# Substitutions in a minibinder against methyltransferase tpcH

The target was the methyltransferase tpcH from Colletotrichum.

Target sequence: MFRILKPGGRLATSTWAFEGWVPGTFEALTNLSLPNQKPVAWPQESCQLTRIWSPGMWDSDYFTAAMYKNVGFKDVRPDVVSDPVLFHSPEQFCAVYQGLQFSVVEKYWSKEEKEKLTPRLAETFTKYLRKKHNGDPFGFERSFVVCSGTKPLK

Starting minibinder: GYPIGIFLDKKGDVKFIDFDEDLEDFDSDDIELLEDDDDGIKIYEIKKDNKTVTIIQNPGMNIAIQNDDN

Folding the sequences together gives this model.
């Protein structure tokens, strides 16, 4: 990253800070299991999801800014940006978040759980959300750590 | 939609890009998709106003690199 920039060039990054759908929907999975087995592993806290893709403290604007400064960037501007998401239906929610749901499956589920239970994920979430929200639109908080910095002229 | 990109504005501040909507505001000639690999990493290059911005989209991290063309 730093090497690709010309002197005076500017780098910007964003990483997950918070995905509210994780604590807001984990209850849907509490009874999903193979026969006579414990329910599948599923994250209850946002940080358990984000560590699949980006371990460490990159969910902290203070930490991210310190890393920029340690590399040698100037005019370092960290921030946390709130960008809540609204869904008109549980099906829209599943379509948007399917990839992240599958990353949890790939990380934590057994081979048999993947084969037998993955096809039931969308139904499991949509039934839960439709009951919880009585068919009305619903949403989740989400936020991102962003940071930018300028490569010195020298 | 799910946020998938970032951009640096003229002040040097980070802005989020909804590529489906915000790319419609750019001429297609200003934007080039340089890479779209199987791991879901996409690289765009935007050339405008004597600047080249390289945007790298990864699951979990987005990157924008802005260099002056001078």
């Amino acid at each position: 990253m730093f090497r690709i920039l010309k002197p005076g060039g500017r780098l910007a990054t964003s990483t997950w800070a918070f995905e509210g759908w994780v604590p807001g929907t984990f209850e849907a999975l509490t009874n999903l299991s193979l026969p006579n087995q414990k329910p599948v592993a599923w994250p209850q806290e946002s940080c358990q999801l984000t560590r699949i893709w980006s371990p460490g403290m990159w969910d902290s604007d203070y930490f991210t800014a310190a890393m920029y400064k340690n590399v040698g960037f100037k005019d370092v501007r960290p921030d946390v940006v709130s960008d809540p998401v609204l869904f008109h239906s549980p099906e829209q929610f599943c379509a948007v978040y399917q990839g992240l749901q599958f990353s949890v499956v790939e990380k934590y589920w057994s081979k048999e759980e993947k084969e037998k239970l993955t096809p039931r994920l969308a139904e499991t979430f949509t039934k839960y959300l439709r009951k919880k929200h009585n068919g009305d639109p619903f949403g989740f908080e989400r936020s991102f750590v962003v940071c930018s910095g300028t490569k010195p002229l020298k | 939609g799910y946020p998938i990109g970032i951009f640096l504005d003229k002040k040097g501040d980070v802005k989020f890009i909804d590529f489906d909507e915000d790319l419609e505001d750019f001429d297609s000639d200003d934007i080039e998709l340089l890479e779209d690999d199987d791991d879901g990493i996409k690289i765009y290059e935007i050339k405008k106003d004597n600047k080249t911005v390289t945007i790298i989209q990864n699951p979990g991290m987005n990157i924008a690199i802005q260099n002056d063309d001078n």

All structures and binding outcomes here were computed, and none was measured experimentally.

## Step 1: Asp13→Tyr, Ile65→Val

The binder's Asp13 formed a salt bridge with target Arg77, while Ile65 rested against target Ile4 and Leu5. Changing them to Tyr and Val was predicted to be detrimental to binding, and the starting sequence remained the working design. No reliable pose emerged, though losing the charge pair may have contributed.

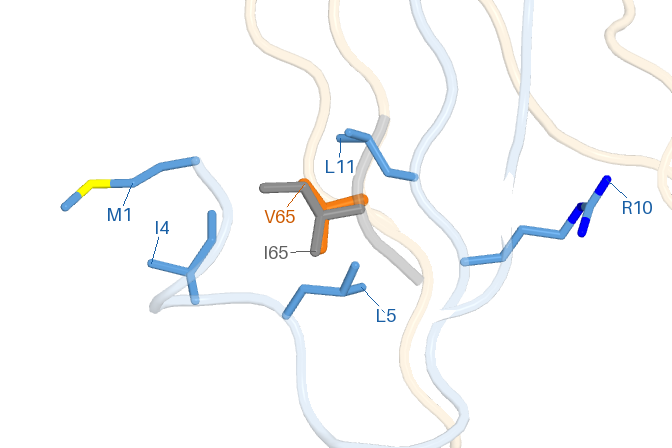
Ile65→Val near target Ile4 and Leu5, with the old side chain gray, the new one orange and target residues blue, as in all close-ups. Throughout, dashed lines are the polar contacts of just the one model drawn; a bond that most other predictions lack is treated as absent in the text.

## Step 2: Phe16→Leu, Ile65→Ala

Binder Phe16 lay against target Ser14, Phe144 and Val146, and Ile65 against target Ile4 and Leu5. The Leu/Ala variant seemed, in the model, to bind more strongly, and became the working design. Leu16 kept target Phe144 and reached Val81 and Asp83, while Ala65 retained its predecessor's partners. Smaller side chains may have let the binder settle closer, but neither substitution was tested alone.

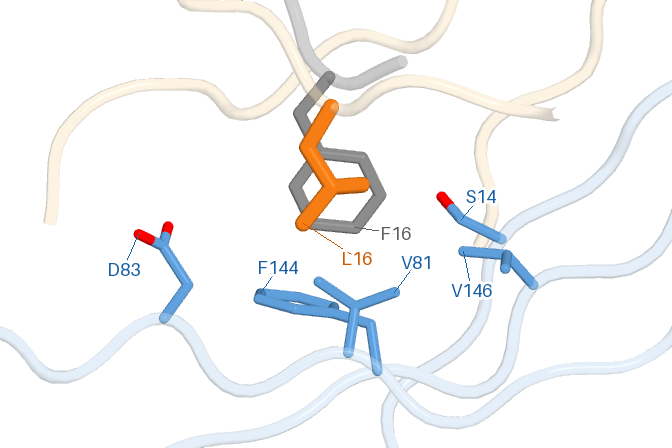
Phe16→Leu among target Ser14, Val81, Asp83, Phe144 and Val146.

## Step 3: Leu8→Met, Asp13→Pro, Ala64→Lys

Binder Leu8 touched target Arg10 and Ala12, Asp13 paired with target Arg77, and Ala64 made backbone hydrogen bonding with target Ala12. The substitutions severely compromised predicted affinity and were dropped. The complex could not be placed with confidence; proline in one strand or lysine in another could have disturbed the fit.

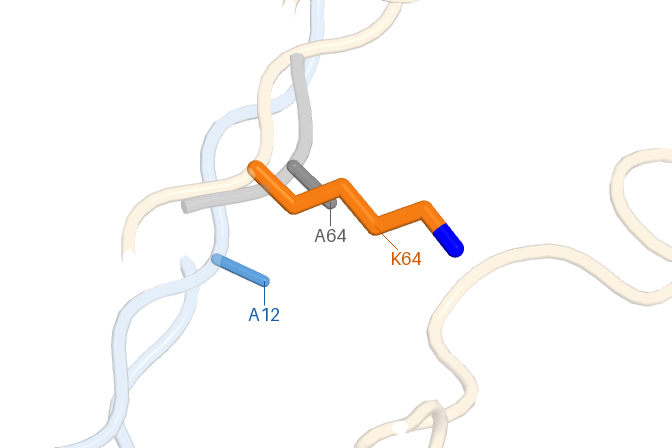
Ala64→Lys beside target Ala12.

## Step 4: Leu8→Ile, Ala64→Phe

Binder Leu8 and Ala64 both met target Ala12, through side chain and backbone respectively. The Ile/Phe variant lost modelled affinity and was set aside. The original contacts survived, and Phe64 added packing on target Ala12, but binder Gly12 exchanged its hydrogen bonds to target Arg10 and Ser148 for bonding to Arg77. The altered shapes perhaps nudged that strand aside.

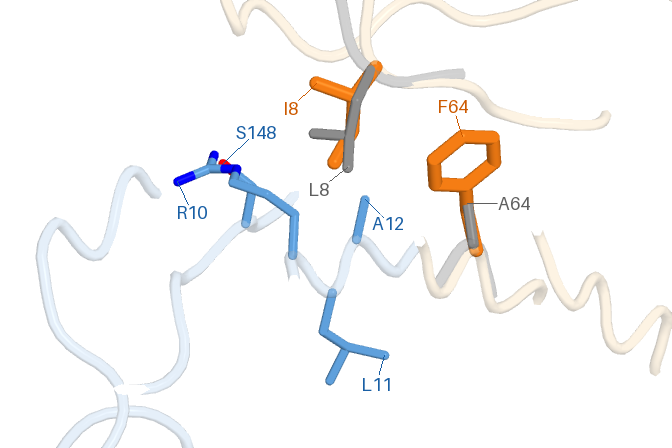
Leu8→Ile and Ala64→Phe near target Arg10, Ala12 and Ser148.

## Step 5: Ile6→Leu, Leu16→Phe

Binder Ile6 covered target Ala12, Thr13 and Ser14, while Leu16 met target Val81, Asp83 and Phe144. Following these substitutions, the target was expected to be bound far worse, so neither was kept. There was no dependable pose. Since the starting design had docked with Phe16, suspicion fell on the loss of isoleucine's strand-favoring β-branch, or on the combination.

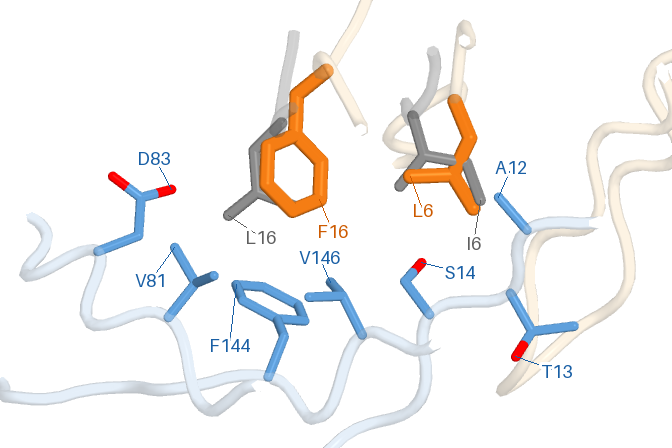
Leu16→Phe and Ile6→Leu near target Ala12, Ser14, Val81 and Phe144.

## Step 6: Gly1→Ser, Lys11→Asp, Ala65→Ile

Binder Gly1 grazed target Val96, the Lys11 backbone bonded to target Arg77, and Ala65 touched target Ile4 and Leu5. The mutant was predicted to bind less avidly and went no further. Ser1 made no lasting contact, while Asp11 and Ile65 preserved the old interactions, so the contacts offered little explanation.

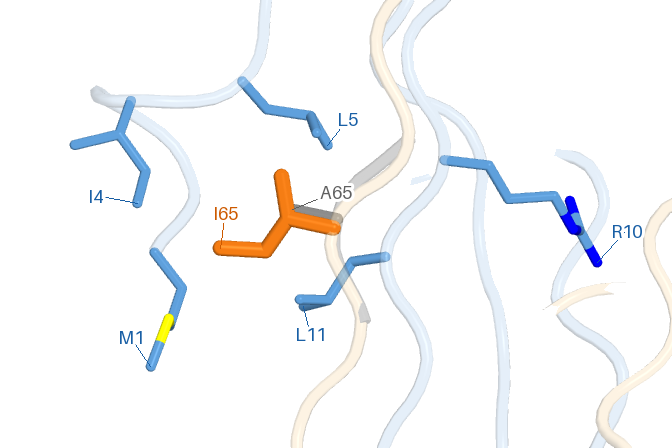
Ala65→Ile beside target Ile4 and Leu5.

## Step 7: Gly12→Leu, Asp13→Tyr

The backbone of binder Gly12 bonded to target Arg10 and Ser148, next to the salt bridge from Asp13 to target Arg77. Leu and Tyr here were predicted to be highly detrimental and were discarded. No convincing complex formed. Bulky neutral residues probably suited this arginine-flanked spot poorly.

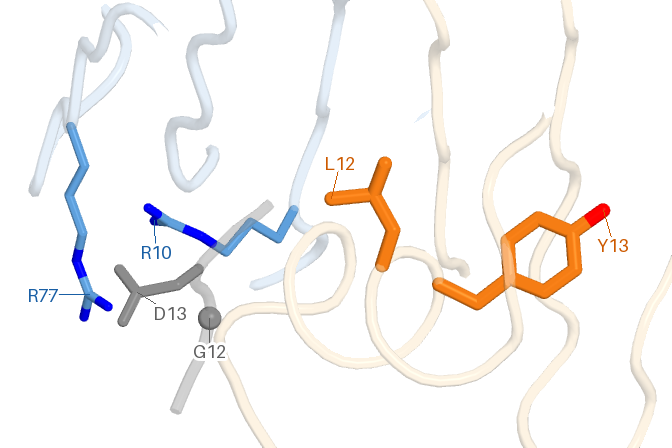
Gly12→Leu and Asp13→Tyr laid onto the earlier design's pose, near target Arg10 and Arg77.

## Step 8: Tyr2→Arg, Met61→Glu, Gln66→Arg

Binder Tyr2 leaned on target Val85, Met61 on target Thr15 and Trp58, and the Gln66 backbone paired with target Arg10. This variant appeared to bind much less strongly in the prediction and was rejected. Its placement was uncertain; putting charges where side chains had made largely nonpolar contacts was a plausible cause.

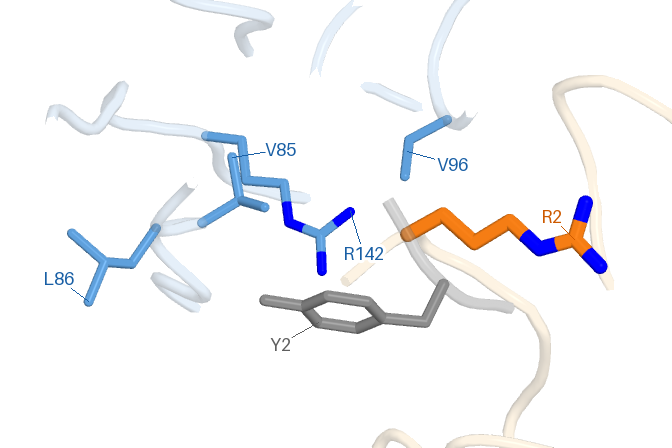
Tyr2→Arg near target Val85, Val96 and Arg142.

## Step 9: Lys51→Tyr, Gln66→Met

Binder Lys51 had no persistent target contact, and Gln66 paired with target Arg10 through its backbone. The substitutions left computed affinity about the same, and the working design stood. Tyr51 stayed off the interface and Met66 kept the pairing, which needs no particular side chain. Elsewhere, gains at target Leu11 and Thr13 may have offset losses at Arg77 and Ser148.

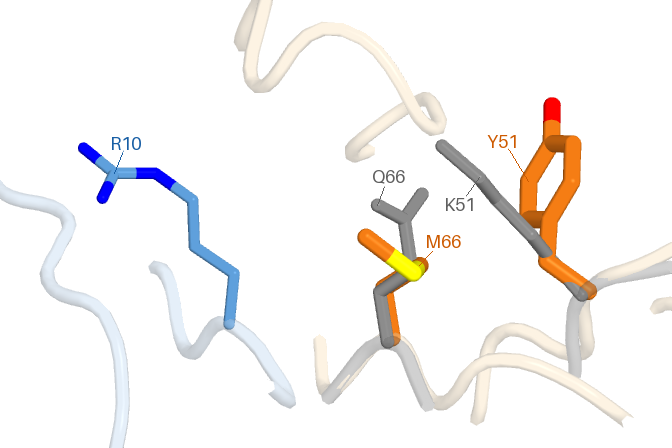
Gln66→Met and Lys51→Tyr, shown with target Arg10.

## Step 10: Gly12→Asn, Pro59→Glu

Binder Gly12 bonded to target Arg10 and Ser148, and Pro59 sat against target Trp53. The Asn/Glu variant lost predicted affinity and was not retained. Asn12 held target Arg10 but not Ser148, Glu59 only brushed Trp53, and binder Met61 left target Trp58. A carboxylate was probably a poorer partner for tryptophan than the proline ring.

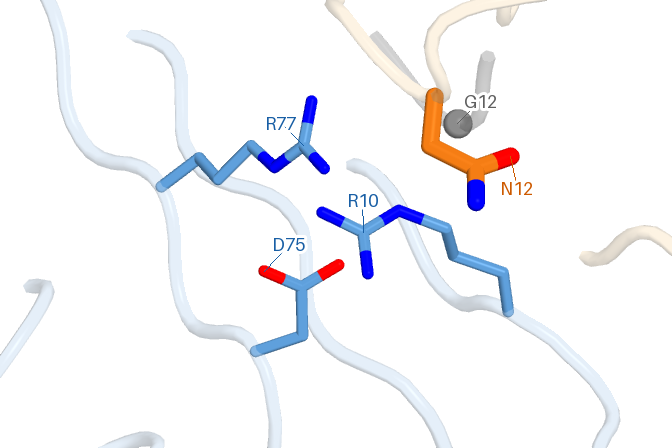
Gly12→Asn near target Arg10, Asp75 and Arg77.

## Step 11: Asn67→Ser, Asp68→Glu

Binder Asn67 hydrogen-bonded to the backbone of target Ile4 and Lys6 and lay against Leu5 and Lys6; binder Asp68 skimmed that lysine. After these substitutions, the target was expected to be bound much worse, and both were abandoned. Ser67 and Glu68 merely grazed target Lys6. Serine was probably too short to replace the asparagine amide.

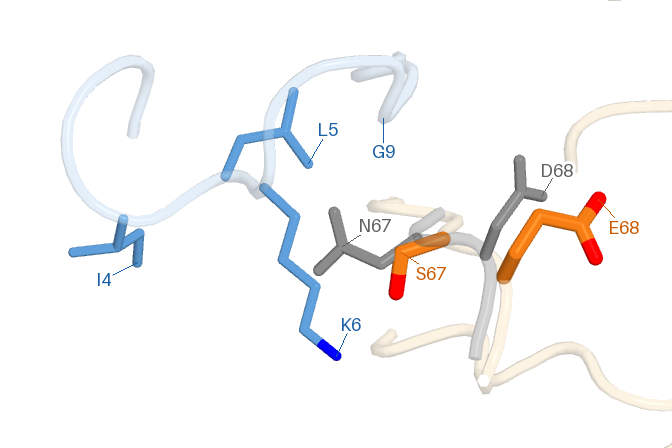
Asn67→Ser and Asp68→Glu beside target Ile4, Leu5 and Lys6.

## Step 12: Leu8→Ile, Asp13→Pro

Binder Leu8 rested on target Arg10 and Ala12, and Asp13 engaged target Arg77. The mutant was predicted to bind far less avidly and was dropped. Ile8 kept its partners, but Pro13 left the target, and binder Lys11 and Gly12 lost their backbone bonds to it. Proline, lacking both a charge and an amide hydrogen, likely unsettled this stretch.

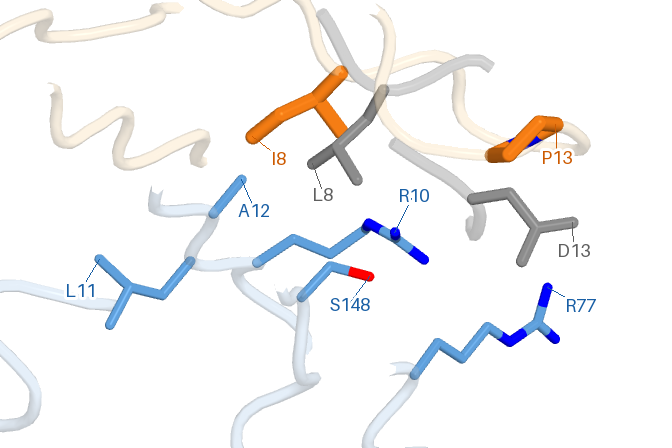
Leu8→Ile and Asp13→Pro near target Arg10, Ala12 and Arg77.

## Step 13: Leu8→Glu, Gly12→Asp, Asn67→Asp

Binder Leu8 and Gly12 both contacted target Arg10, while Asn67 bonded to the backbone of target Ile4 and Lys6. The acidic replacements were predicted to hurt binding and were not kept. Asp12 formed salt bridges with target Arg10 and Arg77, but Glu8 disengaged, Asp67 lost the bond to target Ile4, and binder Ile4 and Ile6 lost packing. The charge pairs apparently could not compensate.

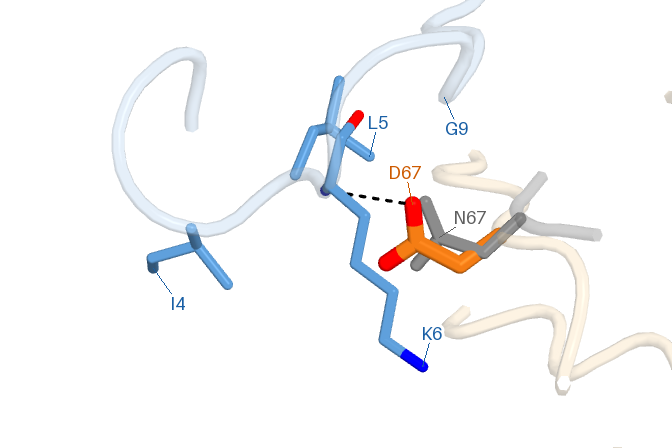
Asn67→Asp beside target Ile4, Leu5 and Lys6.

## Step 14: Leu8→Gln, Ile63→Tyr

Binder Leu8 lay over target Arg10 and Ala12, and Ile63 touched target Met1 and Thr13. The Gln/Tyr variant seemed, by computation, to bind far less strongly and was discarded. Without a trustworthy pose, I could only suspect that polarity at the first position or bulk at the second spoiled the packing.

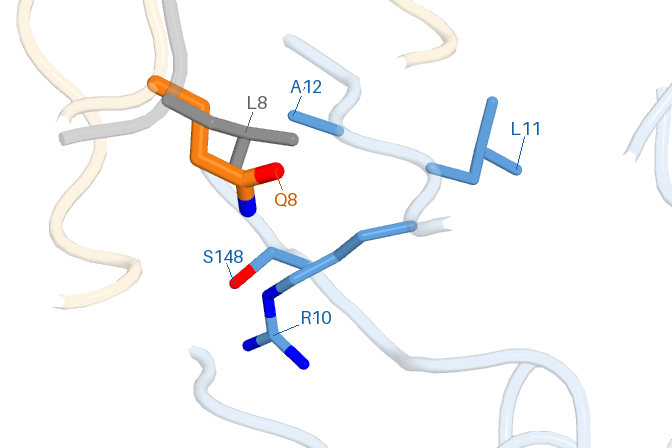
Leu8→Gln near target Arg10 and Ala12.

## Step 15: Gly1→Ser, Gln66→Met

Binder Gly1 brushed target Val96, and Gln66 paired with the backbone of target Arg10. These substitutions boosted predicted affinity, and both entered the working design. Ser1 made no steady contact and Met66 kept the pairing. Binder Leu8 gained target Leu11 and Met61 gained target Thr13, while contacts with Arg77 and Ser148 were lost. The same shifts had brought no gain in step 9, so they did not explain this one.

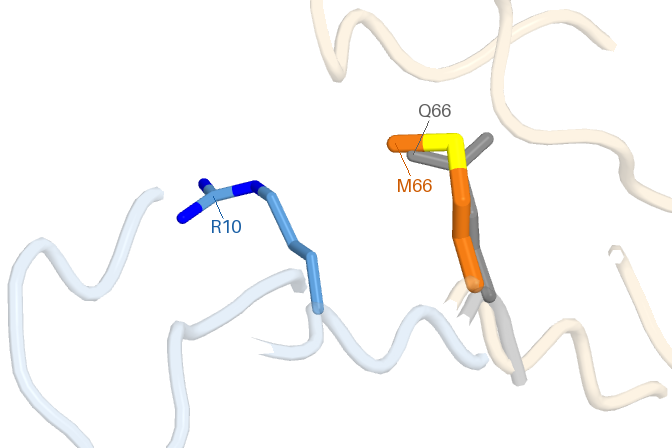
Gln66→Met beside target Arg10.

## Step 16: Gly60→Ser, Asp68→Tyr

Binder Gly60 lightly touched target Ser14, Thr15, Trp53 and Ser54, and Asp68 grazed target Lys6. The variant lost much of its modelled affinity and was set aside. No pose could be trusted. The loop may have needed glycine's flexibility, although the tyrosine could also have been responsible.

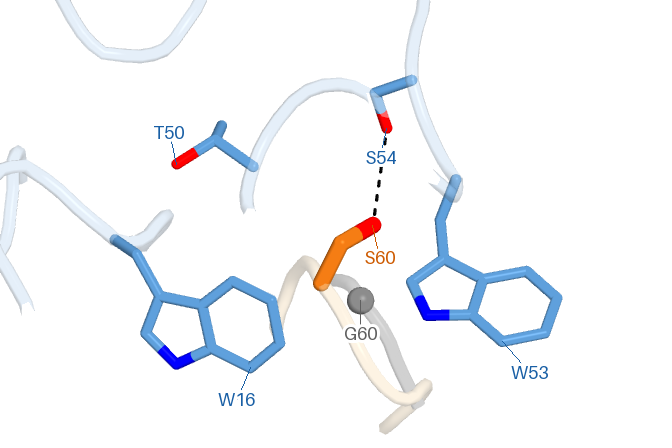
Gly60→Ser near target Trp53 and Ser54.

## Step 17: Asp13→Asn, Gln57→His, Met61→Ile

Binder Asp13 now only skimmed target Arg77, Gln57 had no steady contact, and Met61 lay on target Thr13, Thr15 and Trp58. Following these substitutions, the target was expected to be bound better, and all were carried forward. Asn13 hydrogen-bonded to target Arg77, His57 stayed clear, and Ile61 settled against target Trp53 and Ser54. Binder Tyr2 left target Val96 and bonded to Trp16 and Glu19. Any of these rearrangements could have helped.

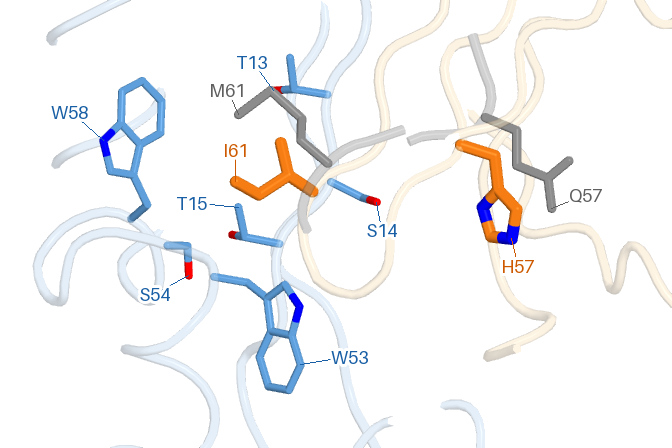
Met61→Ile and Gln57→His, shown with target Thr15, Trp53, Ser54 and Trp58.

## Step 18: Ala64→Ile, Ala65→Arg

Binder Ala64 paired with the backbone of target Ala12, while Ala65 lightly touched target Met1, Leu5, Arg10 and Leu11. The mutant was predicted to bind much less avidly and was rejected. It gave no reliable pose. Larger side chains may have crowded the paired strands, with arginine also bringing charge into largely nonpolar surroundings.

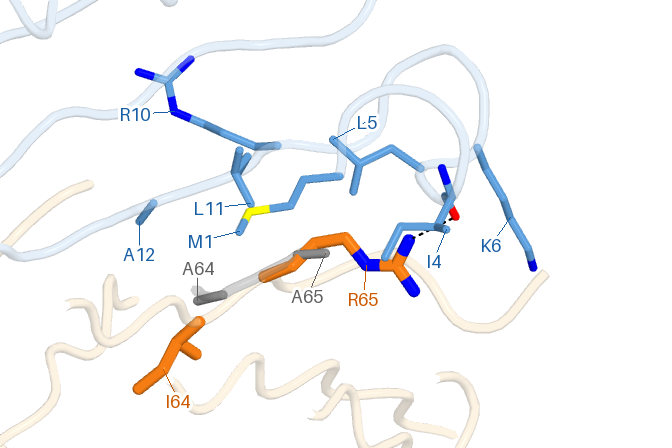
Ala65→Arg and Ala64→Ile near target Leu5, Arg10, Leu11 and Ala12.

## Step 19: Ile61→Ala, Ala64→Arg

Binder Ile61 rested on target Trp53 and Ser54, and Ala64 paired with target Ala12. The substitutions were predicted to be very detrimental and were dropped. The docking was again uncertain. Alanine presumably sacrificed packing, and every enlargement at position 64 had accompanied a loss, though never as a lone change.

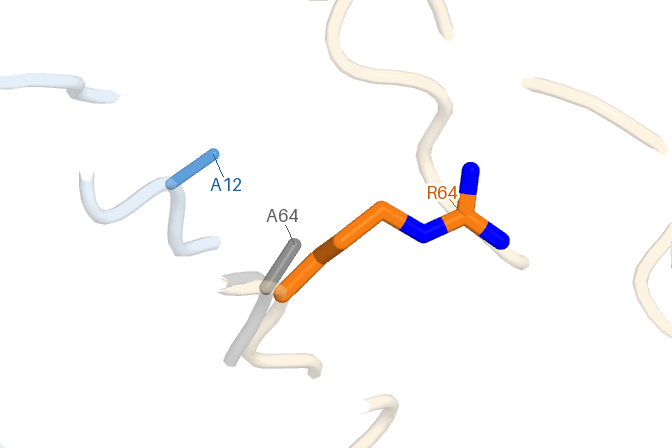
Ala64→Arg beside target Ala12.

## The final design and what the target wants

The best design came from step 17. It carried Gly1→Ser, Asp13→Asn, Phe16→Leu, Gln57→His, Met61→Ile, Ile65→Ala and Gln66→Met, and was predicted to bind far better than the start, with a confidently modelled interface.

Final sequence: SYPIGIFLDKKGNVKLIDFDEDLEDFDSDDIELLEDDDDGIKIYEIKKDNKTVTIIHNPGINIAAMNDDN

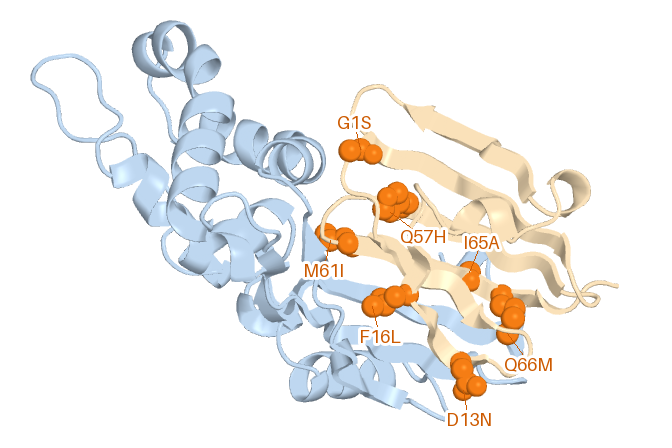
The final complex, with the target pale blue, the binder pale orange and side chains that differ from the start as orange spheres.

The predictions favored a binder strand whose Asn62, Ala64 and Met66 paired with the backbone of target Ser14, Ala12 and Arg10, with alanine at 64 and 65 and Asn67 bonding to target Ile4 and Lys6. They favored aliphatic binder side chains at 4, 6, 8, 14 and 16 across the target's sheet, Ile63 against target Met1, and Pro59 and Ile61 against target Trp53. Binder Tyr2 supplied an aromatic ring and hydrogen bonding near target Trp16, Glu19 and Arg142. Near target Arg10 and Arg77, the preference was for binder Gly12 followed by Asn or Asp.

They disfavored proline or tyrosine at binder position 13, bulk at 64 and 65, replacing Leu8, Asn67 or the glycines at 12 and 60, and charges at nonpolar contacts. Because substitutions always came in groups, each single-position preference remained an inference.